Client: How does a binder grip a helical surface where leucines and aromatic rings lie among charged side chains? That is the problem posed by my target, a phage tail assembly chaperone from Stutzerimonas.

The target sequence: MTTKKAAIDKPFNLADFFTVPVAQAGKPLPLKKPDGTETEYHLMVLGVDAPAARQALLAVQRLFRDERNDKMTDDEKQAIAERASLQYRTALVAGWNLPIEFNKEAVGDLLTNNPGLSLEIEQFSGDRTRFFASTLAA

The starting minibinder, 74 residues long: ARRRRLSARSRRRRRMSRRQFPDLYRWYKEKLLADSGLDEDSPEVQKSLDDFLDLLVFMFGSPEDKEVFKSLIR

Co-folded model of the target and the binder:
């Protein structure tokens, strides 16, 4: 049963409760210079409910599980976790408005060299209140 | 320029998202059991679940959160 009327019909819209399409489309996360100066640049960041984010999480879990073992030092386990985290956060970035061609290697370099942004990407992706509130405000 | 406080210094029990982390753990556990065909109690499954919990805590939480989260998802 498909009742697809024009969305401007005002009353109830079931799609207002969907999380997956919005999470997969992503939301812009503004980039700031290290001194806090606003810029016109942003990364497009997937939400945690996005199919692509879930696939990335499975991929890094496989890496994390397959590479760790009981004989490793804590430092070795930490290095695996950091690499898994970088891989996941890189996968969350689905695009940008930078004046260079979008590419995942450049995303990885950016996140490696800007740990604050790397963390913010993960926090923005997983903060459902902020992520979806932006959809309602826009 | 506003500086965000990301330090663990603020002892506000920053719970992992009350919904996000249990939902992710449950989703992974169900997928792991379905894909592997193994019993939940098997050593292989338990190791994978513990590794996934470690990964979630590393990526989304802090070290103290592991024990609290274990009590929430049991």
């Amino acid at each position: 049963m498909t009742t697809k009327k024009a969305a401007i019909d005002k009353p109830f819209n079931l799609a207002d409760f969907f999380t997956v399409p919005v999470a997969q489309a992503g939301k812009p996360l503004p980039l700031k210079k290290p001194d806090g100066t606003e810029t016109e640049y942003h990364l497009m960041v997937l939400g945690v409910d996005a199919p692509a984010a879930r696939q990335a999480l499975l991929a890094v879990q496989r890496l994390f599980r397959d590479e760790r073992n009981d004989k490793m030092t804590d430092d070795e386990k930490q290095a695996i976790a950091e690499r898994a985290s970088l891989q996941y956060r890189t996968a969350l970035v689905a695009g940008w408005n930078l004046p260079i061609e979008f590419n995942k290697e450049a995303v990885g370099d950016l996140l490696t060299n800007n740990p604050g942004l790397s963390l913010e990407i993960e926090q923005f992706s997983g903060d459902r209140t902020r992520f979806f509130a932006s959809t309602l405000a826009a | 320029a506003r500086r965000r406080r990301l330090s663990a210094r603020s002892r506000r029990r920053r719970r992992m998202s009350r919904r996000q982390f249990p939902d992710l753990y449950r989703w992974y556990k169900e997928k792991l059991l379905a894909d592997s065909g193994l019993d939940e109690d098997s050593p292989e499954v338990q190791k994978s679940l513990d590794d996934f919990l470690d990964l979630l805590v590393f990526m989304f939480g802090s070290p103290e959160d592991k024990e609290v989260f274990k009590s929430l998802i049991r």

Consultant: It has to cover nonpolar surface without leaving buried charges unpaired. Every structure and outcome here reflects a model's prediction of the interface, not a laboratory measurement.

Client: What does the binder substitution K47Y do?

Consultant: Predicted binding is much weaker than for the starting design. K47, on binder helix 3, has no consistent target partner, yet with tyrosine the binder cannot be placed reliably. The contacts do not explain why.

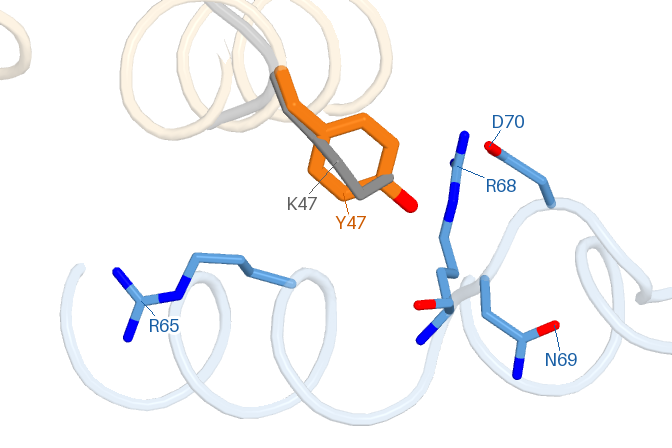
K47Y overlaid on the earlier pose near target R68 and D70, with the old side chain gray, the new one orange and target residues blue. These views use one predicted model apiece and draw its polar contacts as dashes; the text counts only contacts that most of the models share.

Client: And L55W, on the same helix?

Consultant: The modelled interaction gets far weaker. Leucine rests against target V60, Q61 and F64, while tryptophan yields no dependable pose. Its double ring is probably too bulky there.

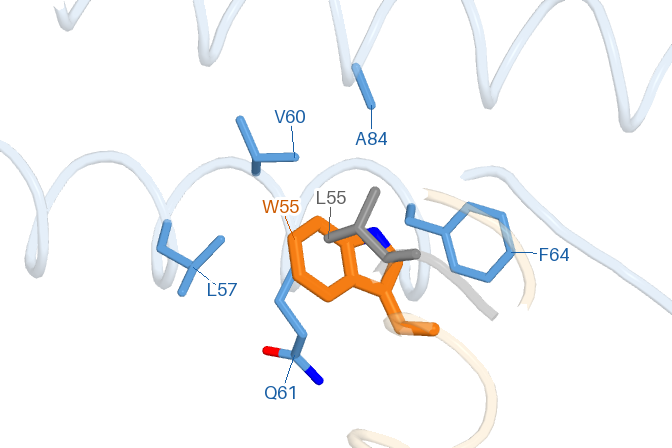
L55W beside target V60, Q61 and F64.

Client: How does L24F/D54E fare?

Consultant: Predicted binding is stronger, making this the best design so far. On binder helix 2, F24 meets target V48, R54 and L57, as leucine does. E54 keeps aspartate's contact with target F64 and its salt bridge to R68, and adds a bridge to K77. A broader ring and a longer acid could both help, but their contributions cannot be separated.

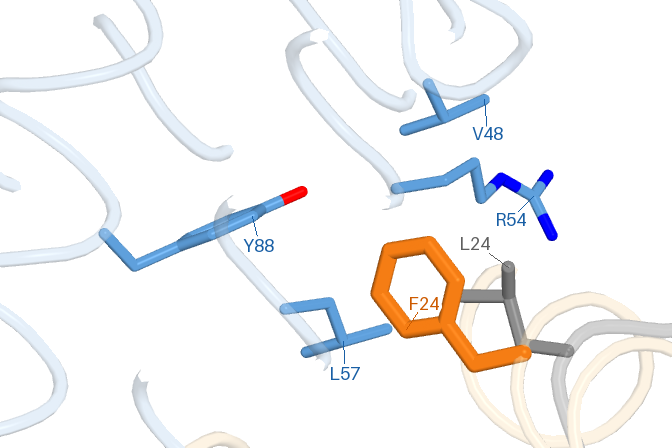
L24F beside target V48, R54 and L57.

Client: From there, what about E54K?

Consultant: That candidate is far inferior by the score. Glutamate pairs with target R68 and K77; lysine presumably repels both, and the binder's placement becomes uncertain.

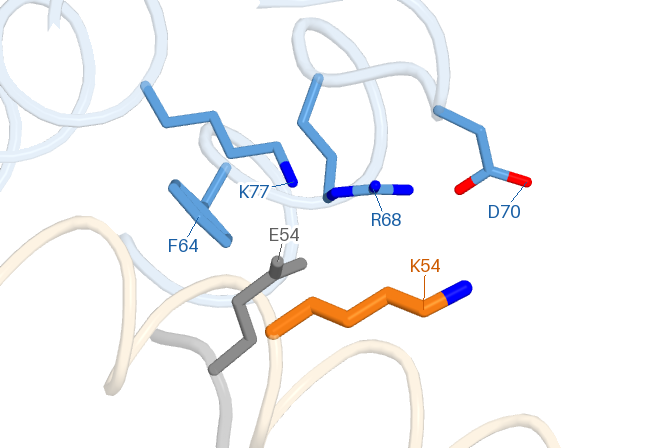
E54K overlaid on the earlier pose near target F64, R68 and K77.

Client: What happens with S48D?

Consultant: The modelled interaction gets stronger, so D48 is carried forward with F24 and E54. Serine, on helix 3, only grazes target Q61. Aspartate hydrogen-bonds to that glutamine and forms a salt bridge with target R65, which likely explains the gain.

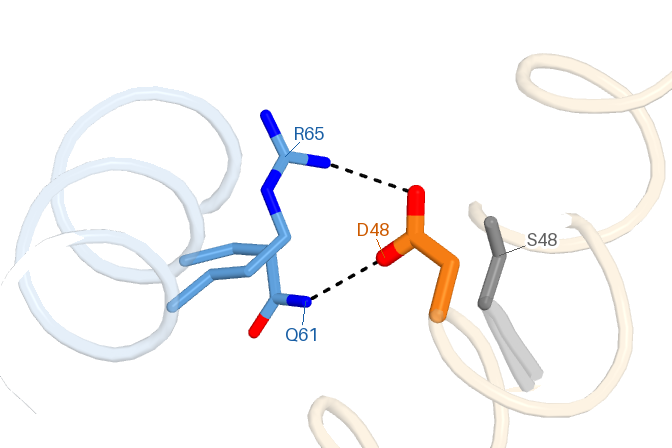
S48D beside target Q61 and R65.

Client: And K47Q/E54Q?

Consultant: Predicted binding is much weaker than for the best design so far. K47 now bridges to target D70, despite lying near the like charge of R68, whereas Q47 merely brushes R68 and K77. Q54 loses glutamate's packing and salt bridges, and the binder shifts. Lost charge pairing is a plausible cause, at either position or both.

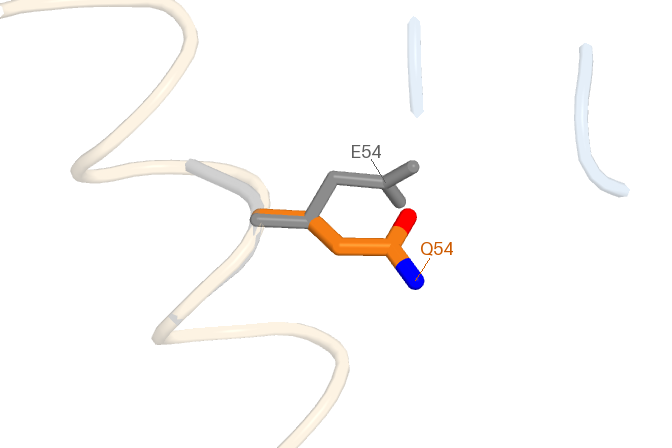
E54Q with the earlier binder overlaid on the new pose and no target residue near enough to draw.

Client: What does F58P do?

Consultant: It makes the modelled interaction far weaker, with no trustworthy pose. F58 lies against target K77, Q78 and A81. Proline removes that ring and, lacking a backbone amide hydrogen, may also disrupt binder helix 3.

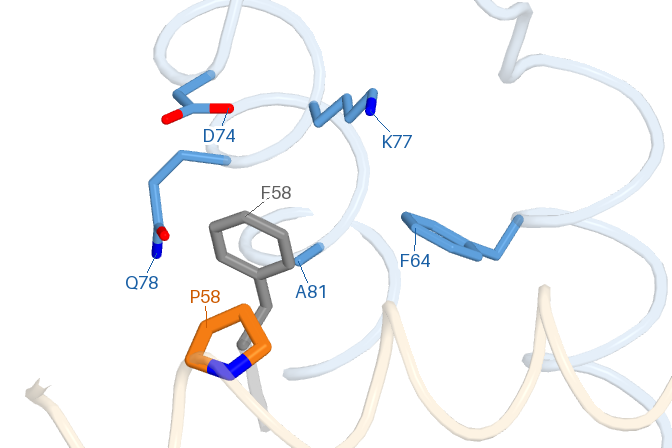
F58P overlaid on the earlier pose near target K77, Q78 and A81.

Client: How about F24L/D48M?

Consultant: By the score, it is far inferior. Leucine keeps phenylalanine's target neighbours, but methionine cannot reproduce aspartate's polar bonds to target Q61 and R65. That points toward position 48, though the smaller side chain at 24 may contribute.

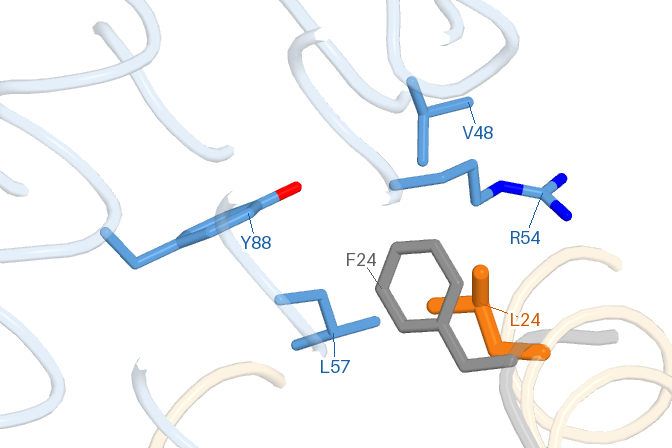
F24L beside target V48, R54 and L57.

Client: And D51N/L55R, both on helix 3?

Consultant: Predicted binding is far weaker, and no reliable arrangement emerges. Asparagine removes the charge paired with target R68, while arginine puts a charge where leucine meets target V60 and F64. Burying that charge is probably costly, but neither substitution is isolated.

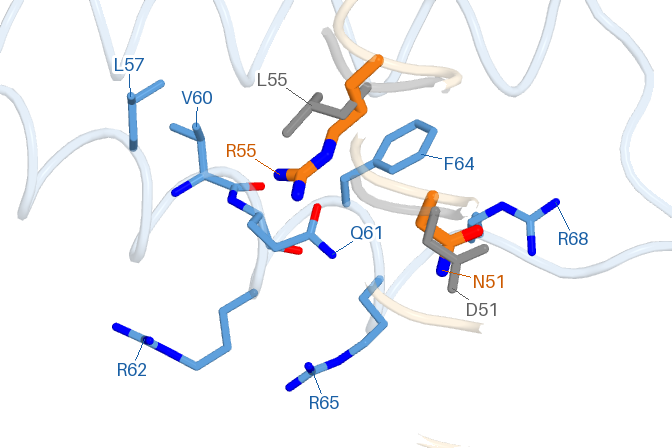
D51N/L55R overlaid on the earlier pose near target V60, Q61, F64 and R68.

Client: What comes of F24V/D48S?

Consultant: The modelled interaction gets much weaker. Valine scarcely reaches target V48, R54 and L57, which phenylalanine covers, and serine gives up the bonds to target Q61 and R65. Both side chains appear to offer their neighbours too little.

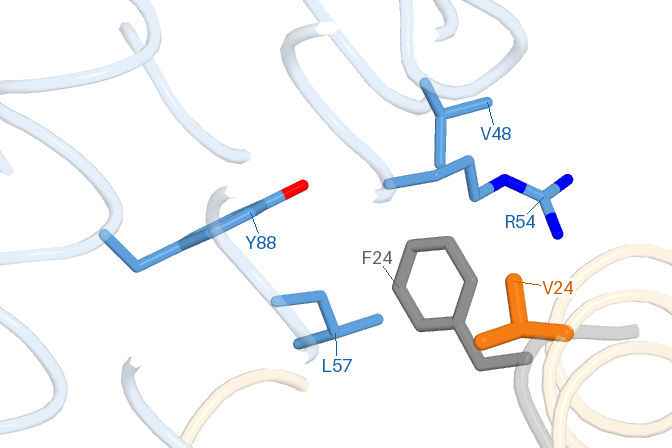
F24V beside target V48, R54 and L57.

Client: What about Q20L/D51I?

Consultant: This candidate is superior by the score and becomes the best design so far. On binder helix 1, Q20 touches target V48, while L20 has no lasting partner. I51 trades aspartate's salt bridge with target R68 for packing against F64, R65 and R68. Arginine has a hydrocarbon stem, so a nonpolar neighbour can suit it. That may explain the gain, although a role for L20 cannot be excluded, and binder R13 also picks up a bridge to target D74.

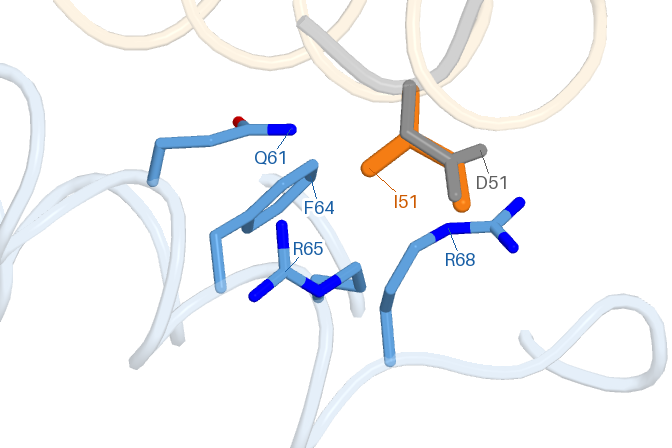
D51I beside target F64, R65 and R68.

Client: Building on that, how does R13A/D23N do?

Consultant: Predicted binding is much weaker. Alanine removes helix 1's salt bridge to target D74, and asparagine removes the one that D23, on helix 2, now makes with target R128. New polar contacts from binder K66 and K70 apparently do not compensate.

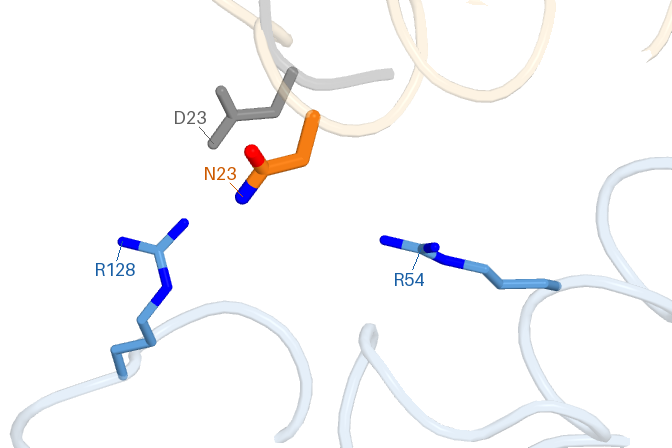
D23N beside target R54 and R128.

Client: And I51L?

Consultant: It is far inferior by the score. Leucine still meets target R65 and R68 but loses isoleucine's contact with F64. The two are isomers, so shape seems to matter beyond hydrophobicity, though contacts elsewhere change too.

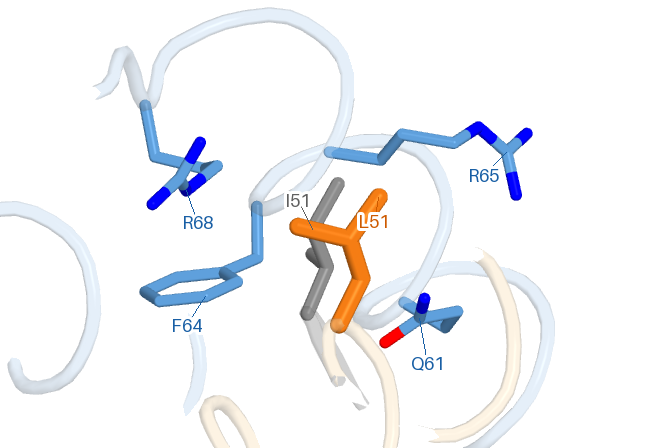
I51L beside target F64, R65 and R68.

Client: What does E54L/K70G give?

Consultant: A much weaker modelled interaction, without a settled pose. Leucine cannot form glutamate's bridges to target R68 and K77. Glycine strips away K70's contacts with target D74, D75 and Q78, and may loosen binder helix 4. Either change could be responsible.

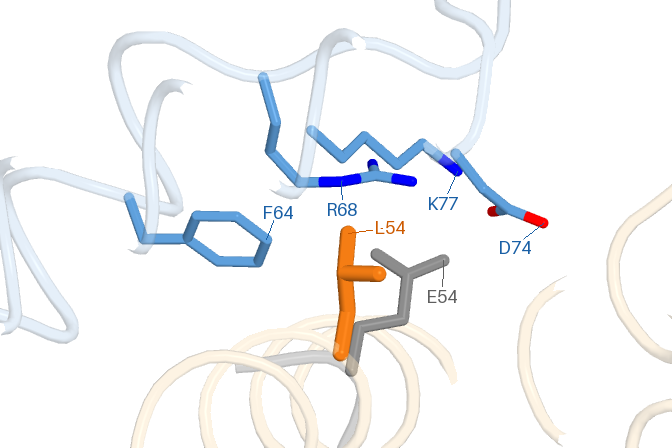
E54L overlaid on the earlier pose near target F64, R68 and K77.

Client: How does D23N fare alone?

Consultant: Predicted binding is weaker. Asparagine only skims target R128, where aspartate forms a salt bridge, suggesting that the charge matters. The drop is smaller than with R13A/D23N, so R13 probably contributes too, although its bridge to target D74 disappears in both candidates.

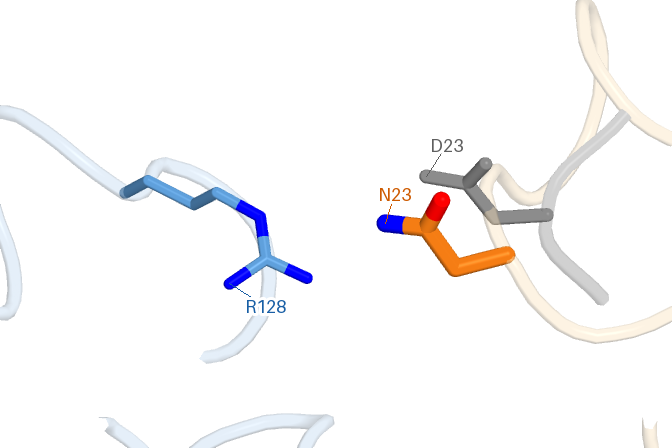
D23N beside target R128.

Client: And I51D/K66A?

Consultant: The modelled interaction gets far weaker. Aspartate regains the bridge to target R68 but forfeits packing against F64 and R65. K66, on binder helix 4, hardly reaches target Q78, and alanine has no regular contact. Losing isoleucine is thus the likelier cause, consistent with I51L.

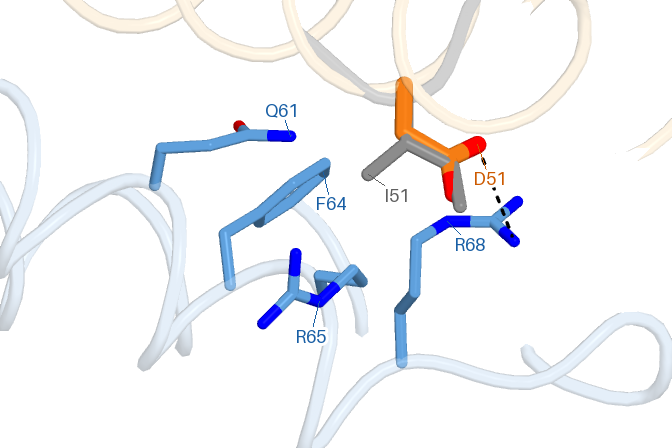
I51D beside target F64, R65 and R68.

Client: What about Y28F/F60L?

Consultant: That pair is far inferior by the score. On helix 2, F28 retains tyrosine's contacts with target L58 and Q61. On helix 3, L60 loses phenylalanine's hold on target L57 and Y88 and only grazes E122. The missing ring looks the more likely cause, but the tyrosine hydroxyl could also matter.

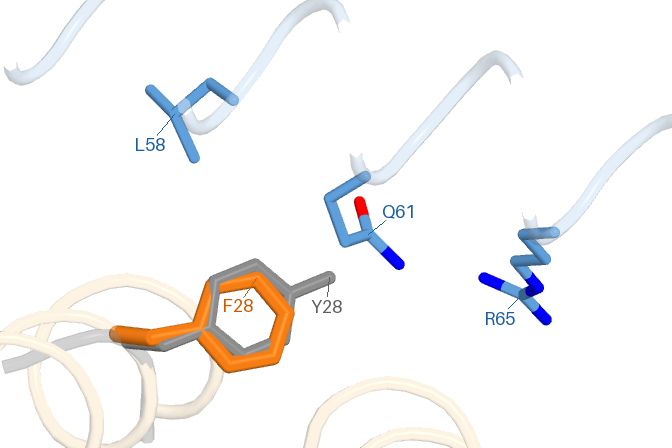
Y28F beside target L58, Q61 and R65.

Client: Which design is best overall?

Consultant: The one carrying Q20L/L24F/S48D/D51I/D54E. Its predicted binding is much stronger than the starting design's, and its interface is modelled with confidence.

Its sequence: ARRRRLSARSRRRRRMSRRLFPDFYRWYKEKLLADSGLDEDSPEVQKDLDIFLELLVFMFGSPEDKEVFKSLIR

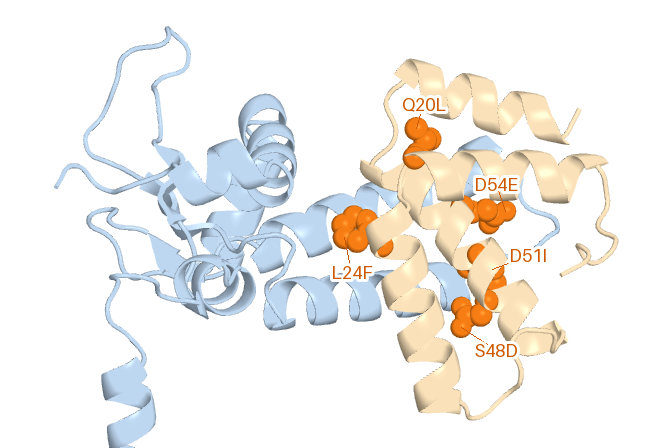
The whole final complex, with the target pale blue, the binder pale orange and side chains that differ from the start as orange spheres.

Client: So what does this target want from a binder?

Consultant: The predictions favor a closely fitted nonpolar face on binder helices 2 and 3. Aromatic F24, W27, Y28 and F52 cover the region around target L57 and L58, while I51 and L55 meet target F64. Binder F58 lies over target A81, and binder M59 and F60 reach target Y88.

Around that face, they favor complementary charges: binder D23 for target R128, D48 for R65, and E54 for R68 and K77. Basic binder residues R13, K47 and K70 pair with target D74, D70 and D75, respectively. A salt bridge is not always the preferred option, since the best design has isoleucine at 51.

On the binder, the predictions argue against reversing the charge at 54, neutralizing 23, or placing tyrosine at 47, leucine at 51, tryptophan at 55 or proline at 58. Shrinking the rings at 24 and 60 also looks unfavorable, though that evidence comes only from paired substitutions.